Substitutions in a minibinder against dissimilatory sulfite reductase subunit gamma

The site on the gamma subunit of dissimilatory-type sulfite reductase posed a problem of mixed chemistry. Its hydrophobic and aromatic side chains lay among both basic and acidic ones, beside a stretch rich in proline and glycine. Covering such a surface displaces water from polar and nonpolar groups alike, so a binder has to balance the benefit of burial against its cost.

Target sequence: MAVVEFQGSSFEVDEDGFLQKFEDWTPLWVDFVKESEGIKEISEDHQKVIDFLQDYYKKNGIAPMVRILSKVTGFKLKQIYELFPSGPGKGACKMAGLPKPTGCV

Starting design, a minibinder of 86 residues: GSWRRRLEAALEELRAHARAGDEAKSQQALRDLIALAREMMENGQLTDRFYIGLEHEEKDVPASELTAEFVEDIIELVLWAFDKAQ

Predicted starting complex, target first:
């Protein structure tokens, strides 16, 4: 477990930089991950993905499959990778404060 | 310089099996694609960031989700990532 200091706030993260607790997520976390991912600014499309991921996680307790994310947001896989260079898991889910996807194993 | 040809062959195999509705062969073709993508990344043909993300997502895609439509999205993504890495 590690702690990230960003703009006066502290975030507990795992070894891959994911938030340890979804409940610790704030909009400031988005700014931190944006900078580490090299994303210049958070667009409405980024926010649409983040919002969907958080709502899905709150309801189901797990991240959605990529196909579900793609279908519900209307973004094809390429568009998701353009928005989040590290992809839906290590990029979008991380920014949304979801735990590192490990499946049911 | 035959990386593109190897990639296109792997993608076409995935496409063919998905169009045929063969879930087991589609899933195997996806695994074969991930193995090729690793080799390509090791040889500078795909970025580390892209490969790591793709491999991560592959383990969460059940065979039933490898529809012909979704597979076409995978093909578009992978070719785009290959072209960007050139």
């Amino acid at each position: 477990m590690a702690v990230v200091e960003f703009q006066g706030s502290s975030f507990e993260v795992d070894e891959d930089g994911f938030l340890q607790k979804f409940e610790d997520w704030t909009p400031l976390w988005v700014d931190f991950v944006k900078e580490s991912e090299g994303i210049k600014e958070i667009s409405e499309d980024h926010q649409k993905v983040i919002d969907f991921l958080q709502d899905y996680y709150k309801k189901n307790g797990i991240a959605p499959m990529v196909r579900i994310l793609s279908k519900v947001t209307g973004f094809k896989l390429k568009q998701i990778y353009e928005l989040f260079p590290s992809g839906p898991g290590k990029g979008a889910c991380k920014m949304a404060g979801l735990p590192k996807p490990t499946g049911c194993v | 310089g035959s990386w593109r040809r190897r990639l296109e062959a792997a993608l076409e195999e995935l496409r063919a099996h998905a169009r045929a509705g063969d879930e087991a062969k589609s899933q195997q073709a996806l695994r074969d694609l991930i193995a090729l993508a690793r080799e390509m990344m090791e040889n500078g043909q795909l970025t580390d960031r892209f490969y790591i993300g793709l491999e991560h997502e592959e383990k969460d895609v059940p065979a039933s989700e490898l529809t012909a439509e979704f597979v076409e999205d995978i093909i578009e993504l992978v070719l785009w990532a290959f072209d960007k890495a050139q």

In each round, a script made one or more substitutions in the running best, and the variant was compared with that design. All structures and changes in binding described here were predicted by computation, and none was observed experimentally.

Round 1. The substitution I52→E, in helix 3 of the binder, was predicted to be helpful. I52 had rested against target K90, whereas the glutamate only grazed that lysine, and binder H56 lost its contact with target P101. No salt bridge appeared, so the contacts did not explain the gain. One possibility was that a polar side chain suited a partly exposed position better than a hydrophobic one. E52 was carried forward.

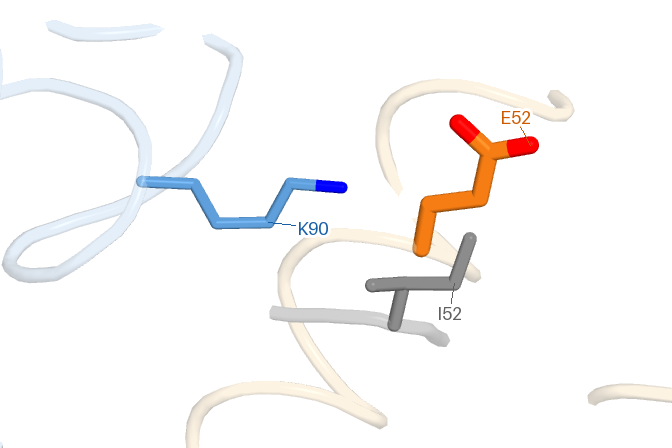
Binder I52→E beside target K90, with the old side chain in gray, the new one in orange and the target in blue. These views use one predicted model apiece and draw its polar contacts as dashes; the description keeps to bonds found in a majority of the models.

Round 2. With W80→S in binder helix 4, predicted binding was weaker. The tryptophan had spanned target K78, Y81 and E82, but serine reached only K78. A new salt bridge between binder K84 and target E82 did not make up the difference. The broad indole ring probably mattered because it could cover both the tyrosine and the aliphatic parts of the charged side chains around it. W80 was retained.

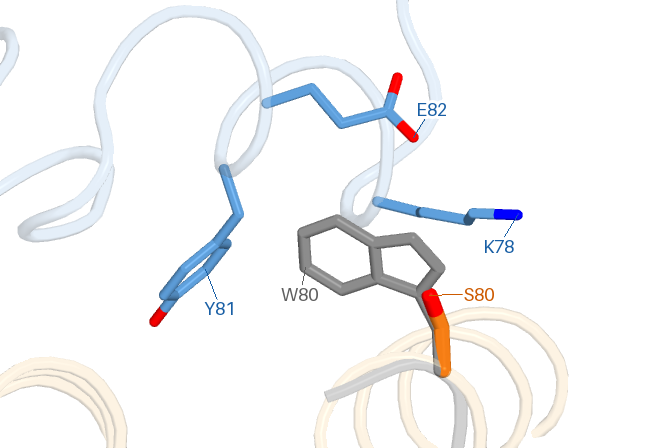
Binder W80→S with target K78, Y81 and E82.

Round 3. At the same position, W80→K was far inferior by the score. The variant could not be placed on the target with confidence, so no new contacts could be compared with those of W80. Lysine is long but lacks a flat aromatic face, and it would bring a positive charge close to target K78. Either feature could have contributed, and the running best was unchanged.

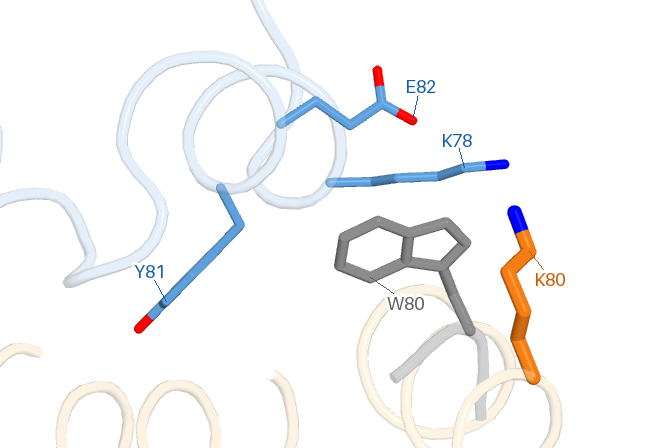
Binder W80→K with target K78, Y81 and E82.

Round 4. L77→P, also in binder helix 4, was predicted to be very harmful. The binder's leucine had lain against the target's own L77 and Y81, while the proline variant yielded no reliable bound structure. Proline has no amide hydrogen to donate within a helix, so it may have distorted helix 4 as well as removing a hydrophobic contact. The leucine stayed.

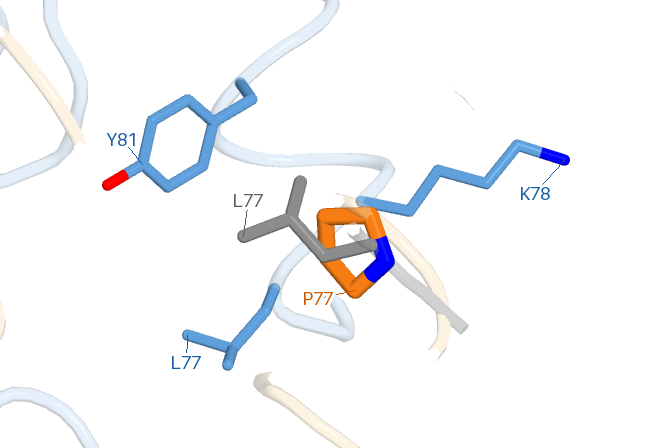
Binder L77→P, with the variant laid onto the earlier design's pose, beside target L77, K78 and Y81.

Round 5. Shortening an acidic side chain in binder helix 3, E57→D, gave stronger predicted binding. Both residues sat against target P88 and formed a hydrogen bond to the backbone of target G89. Elsewhere, binder D73 lost contact with target L77. The contacts offered no clear cause, although aspartate, with one fewer rotatable bond, may have held the same hydrogen bond at a smaller cost in flexibility. The variant became the running best.

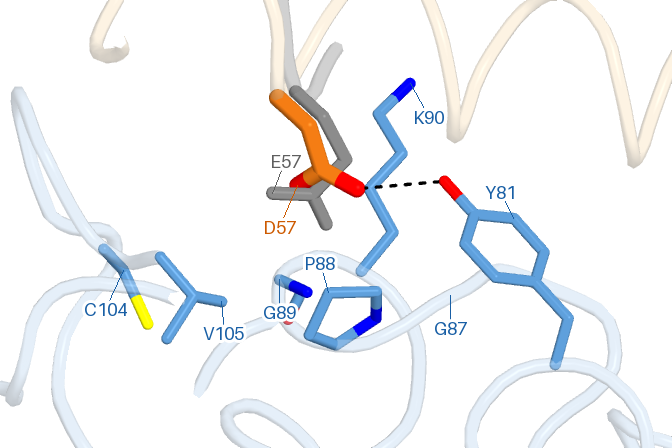
Binder E57→D among target Y81, G87, P88, G89, K90, C104 and V105.

Round 6. The variant carrying L54→F in binder helix 3 was superior by the score. Leucine had made only marginal contact with target Y81, whereas the phenylalanine formed a hydrogen bond to that tyrosine through its own backbone. Because the bond did not involve the ring, the benefit may have been indirect, with the larger hydrophobic side chain adjusting how the helix sat. F54 joined E52 and D57 in the running best.

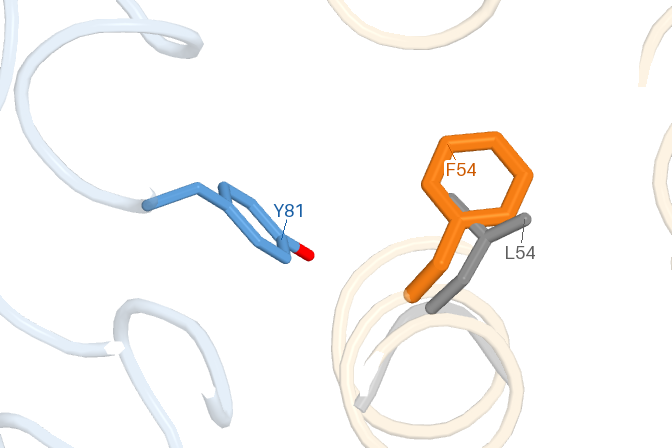
Binder L54→F beside target Y81.

Round 7. E65→D, in the binder loop between helices 3 and 4, was predicted to be harmless, with no clear advantage. Aspartate preserved the packing and salt bridge with target R67 but gave up the contact with target M65, while binder I74 gained one with target L77. Either length of acidic side chain appeared able to pair with the arginine. The running best kept E65.

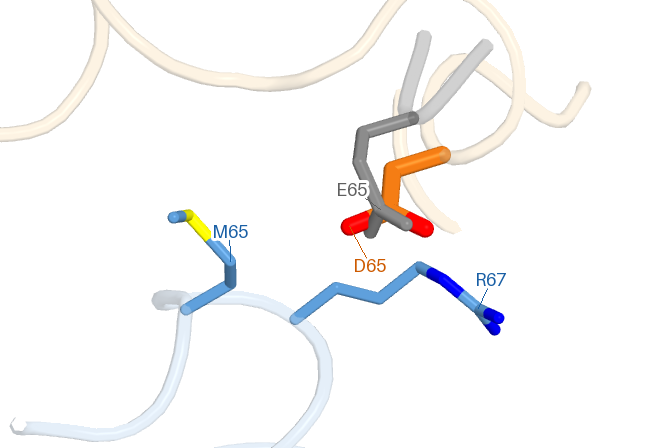
Binder E65→D with target M65 and R67.

Round 8. Predicted binding was much weaker after D60→G in the same loop. The aspartate had leaned on target G103, which glycine scarcely reached. Two other interactions also disappeared: the salt bridge from binder R49 to target E37, and the contact of binder F70 with target V66. Glycine may have loosened the loop and shifted the flanking helices in this particular design, since the small local loss seemed insufficient to explain so large an effect. The substitution was not adopted.

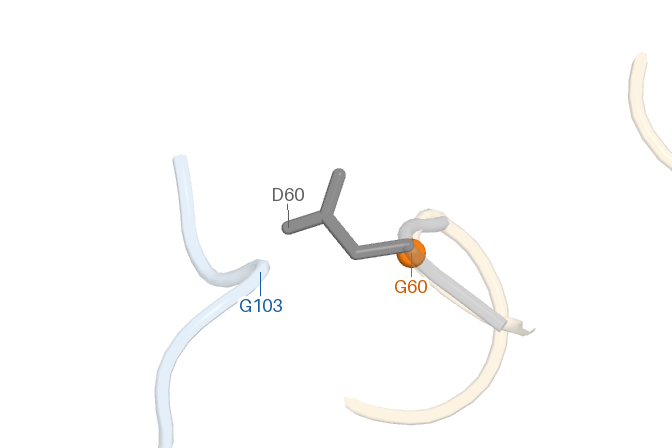
Binder D60→G beside target G103.

Round 9. R49→A in binder helix 3 and E65→D in the loop were made together, and the pair was predicted to be harmful. R49 had formed a salt bridge with target E37, hydrogen bonds to target S86 and the backbone of S36, and packing contacts with P85 and S86. Alanine merely brushed the last two. D65 again held target R67 and lost M65. Because E65→D alone had been neutral in the same design, the loss probably came from removing the arginine's network. Neither substitution was kept.

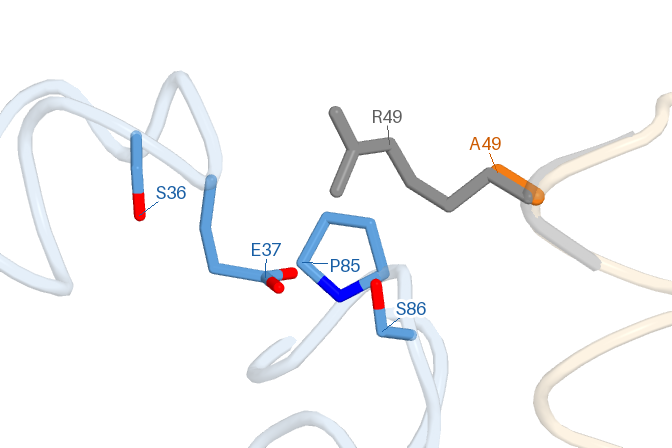
Binder R49→A with target S36, E37, P85 and S86.

Round 10. A charge reversal in binder helix 3, E52→K, left predicted binding about the same. Like glutamate, lysine made only glancing contact with target K90. This indifference to the sign of the charge argued against attraction to K90 as the reason for the gain in round 1, and fitted a general preference for a polar residue. E52 remained in place.

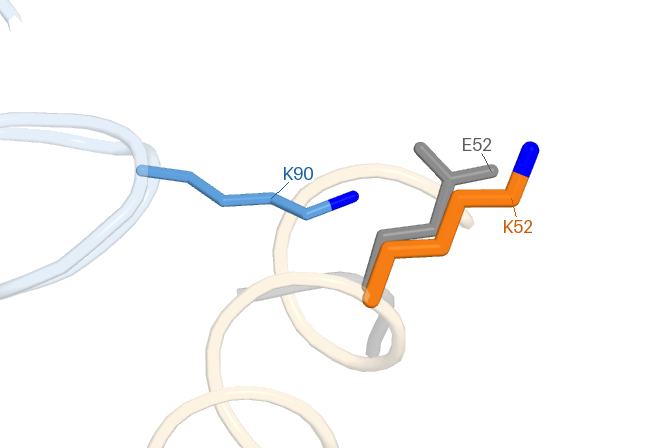
Binder E52→K beside target K90.

Round 11. D48→R, another charge reversal in binder helix 3, was neither superior nor inferior by the score. Neither side chain made a persistent contact with the target, which probably explained why so large a chemical change was tolerated. The running best retained D48.

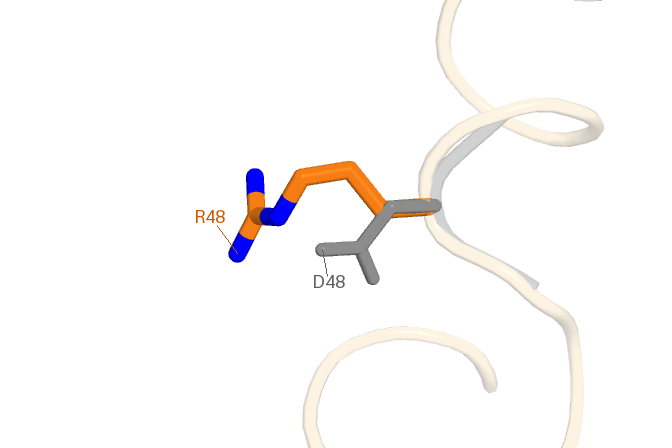
Binder D48→R, with no target residue close enough to be drawn.

Round 12. In binder helix 4, F70→Q made predicted binding much weaker. The phenylalanine had nestled against target V66, R67 and L77, and no trustworthy arrangement of the complex emerged with glutamine in its place. The likely reason was that a flexible polar amide could not replace an aromatic ring over the valine and leucine, although the variant's own contacts could not be assessed. F70 was kept.

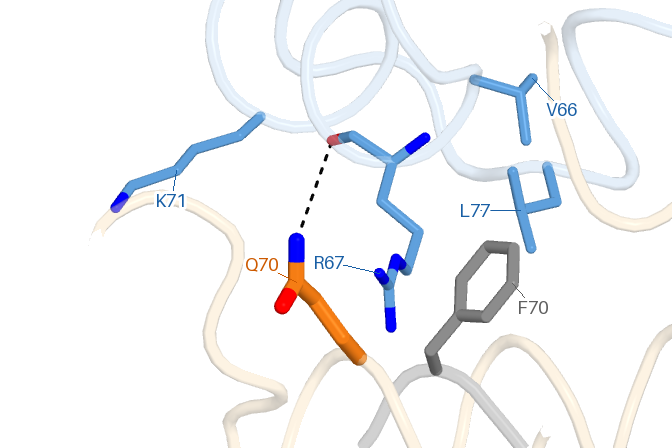
Binder F70→Q with target V66, R67, K71 and L77.

Round 13. E76→R in binder helix 4 was inferior by the score. The glutamate had formed a salt bridge with target K76 and lain against target K78, whereas arginine found no lasting partner. The neighboring salt bridge from binder D73 to target K76 was lost as well. A positive charge facing two lysines was probably repelled, in contrast to the tolerated reversals at binder positions 48 and 52, which had little or no contact with the target. The variant was set aside.

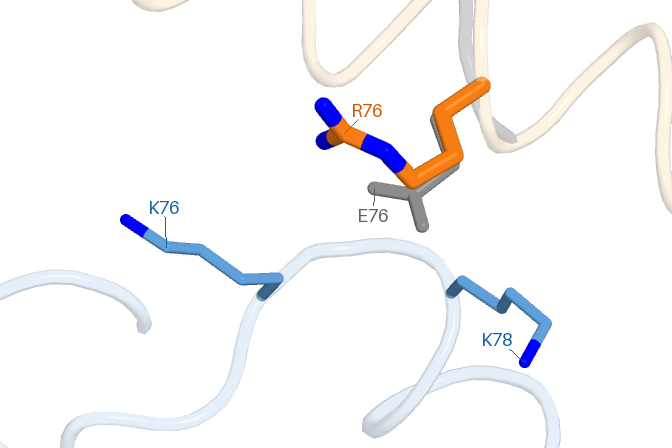
Binder E76→R with target K76 and K78.

Round 14. R49→Q in binder helix 3 was predicted to be harmless, ranking about level with the running best. Glutamine gave up the salt bridge to target E37 and the hydrogen bond to the S36 backbone, but it hydrogen-bonded to E37 and S86 and still lay against P85 and S86. Binder D57 lost a contact with target V66. Taken with round 9, this suggested that position 49 needed reach and hydrogen-bonding groups more than a positive charge. R49 stayed.

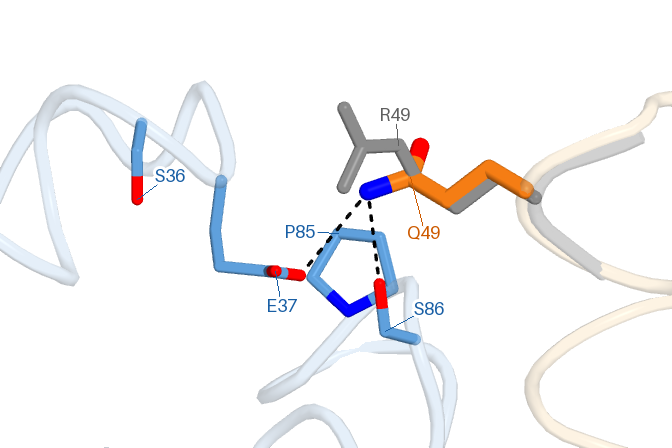
Binder R49→Q with target S36, E37, P85 and S86.

Round 15. Combining E58→M in binder helix 3 with E65→D in the loop produced stronger predicted binding. E58 had only skimmed target L77, and methionine made similarly faint contact with both V66 and L77. As in round 7, D65 kept its salt bridge to target R67 and lost M65, while binder I74 gained contact with target L77. Since E65→D alone had been neutral, the gain probably depended on M58, either by itself or together with D65. Replacing a carboxylate near two hydrophobic target residues was a plausible benefit, but such light contacts did not establish it. Both substitutions were carried forward.

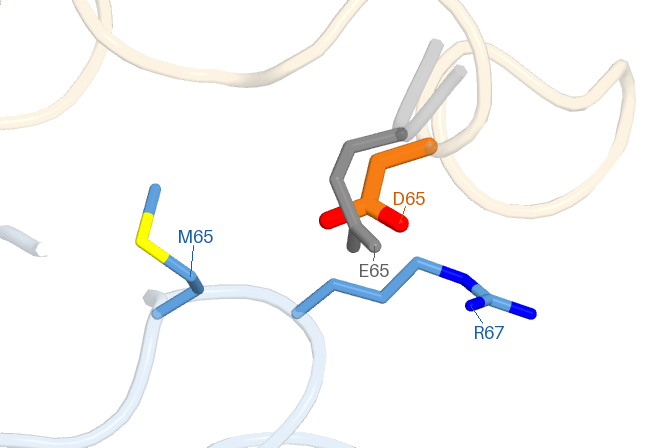
Binder E65→D beside target M65 and R67.

Round 16. F54→D in binder helix 3 was predicted to be severely harmful. In the running best, F54 by then made only slight contact with target Y81. Aspartate gained a hydrogen bond to the backbone of target G89, but binder R49, H56 and D57 lost their packing against target S86, G89 and V66, respectively. The order of preference at this position, phenylalanine over leucine and far over aspartate, suggested that hydrophobic bulk helped to seat helix 3. F54 was retained.

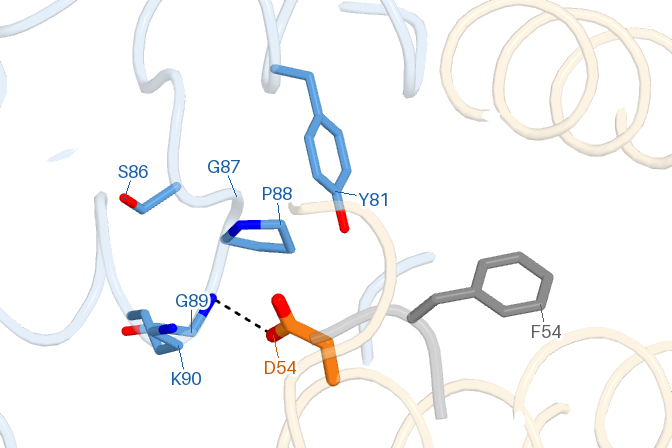
Binder F54→D, with the old binder laid onto the new pose, beside target Y81, S86, G87, P88, G89 and K90.

Round 17. The loop substitution D60→G was repeated in the updated running best, and predicted binding was essentially unchanged. Here binder D60 only grazed target M65 and G103, and glycine was just as peripheral to M65 and C104. The same substitution had been very harmful in round 8, before M58 and D65 were adopted. The loop may have come to depend less on D60, which illustrated that a result in one design need not transfer to a close relative. D60 was kept.

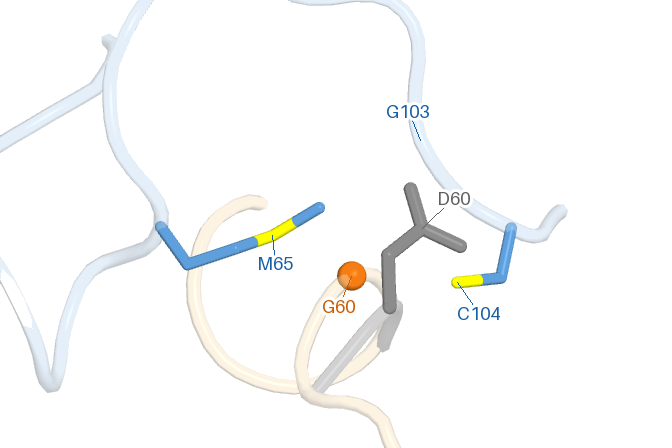
Binder D60→G with target M65, G103 and C104.

The best design overall was the variant from round 15, which carried I52→E, L54→F, E57→D, E58→M and E65→D. It was far superior to the starting design by the score, and its interface was predicted with confidence.

Final sequence: GSWRRRLEAALEELRAHARAGDEAKSQQALRDLIALAREMMENGQLTDRFYEGFEHDMKDVPASDLTAEFVEDIIELVLWAFDKAQ

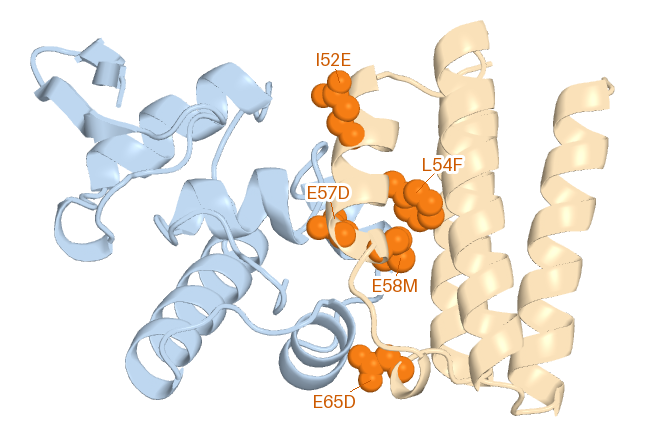
The whole final complex, with the target in pale blue, the binder in pale orange and the side chains that differ from the start as orange spheres.

Taken together, the predictions favored a hydrophobic face on binder helix 4, laid across target V66, L77 and Y81. It comprised an aromatic ring at position 70, a leucine at 77 and a large aromatic side chain at 80, supported by I74, which was not varied. Around that face, they favored acidic binder residues opposite the target's basic ones. D73 and E76 paired with target K76, and either aspartate or glutamate at 65 paired with target R67.

Along binder helix 3, the predictions favored a long hydrogen-bonding side chain at 49, either arginine or glutamine, to reach target E37 and S86. Aspartate was preferred at 57, where it hydrogen-bonded to target Y81 and the G89 backbone in the final model. Binder F50 and H56 added packing but were not tested. Positions with little direct contact also appeared to matter, with a charged residue of either sign preferred at 52, phenylalanine at 54 and probably methionine at 58.

The predictions disfavored small or polar replacements for the binder's aromatic residues at 70 and 80, proline at 77, a positive charge at 76, a carboxylate at 54 and, by inference, a truncated side chain at 49. Glycine at 60 was a risk that depended on the surrounding sequence.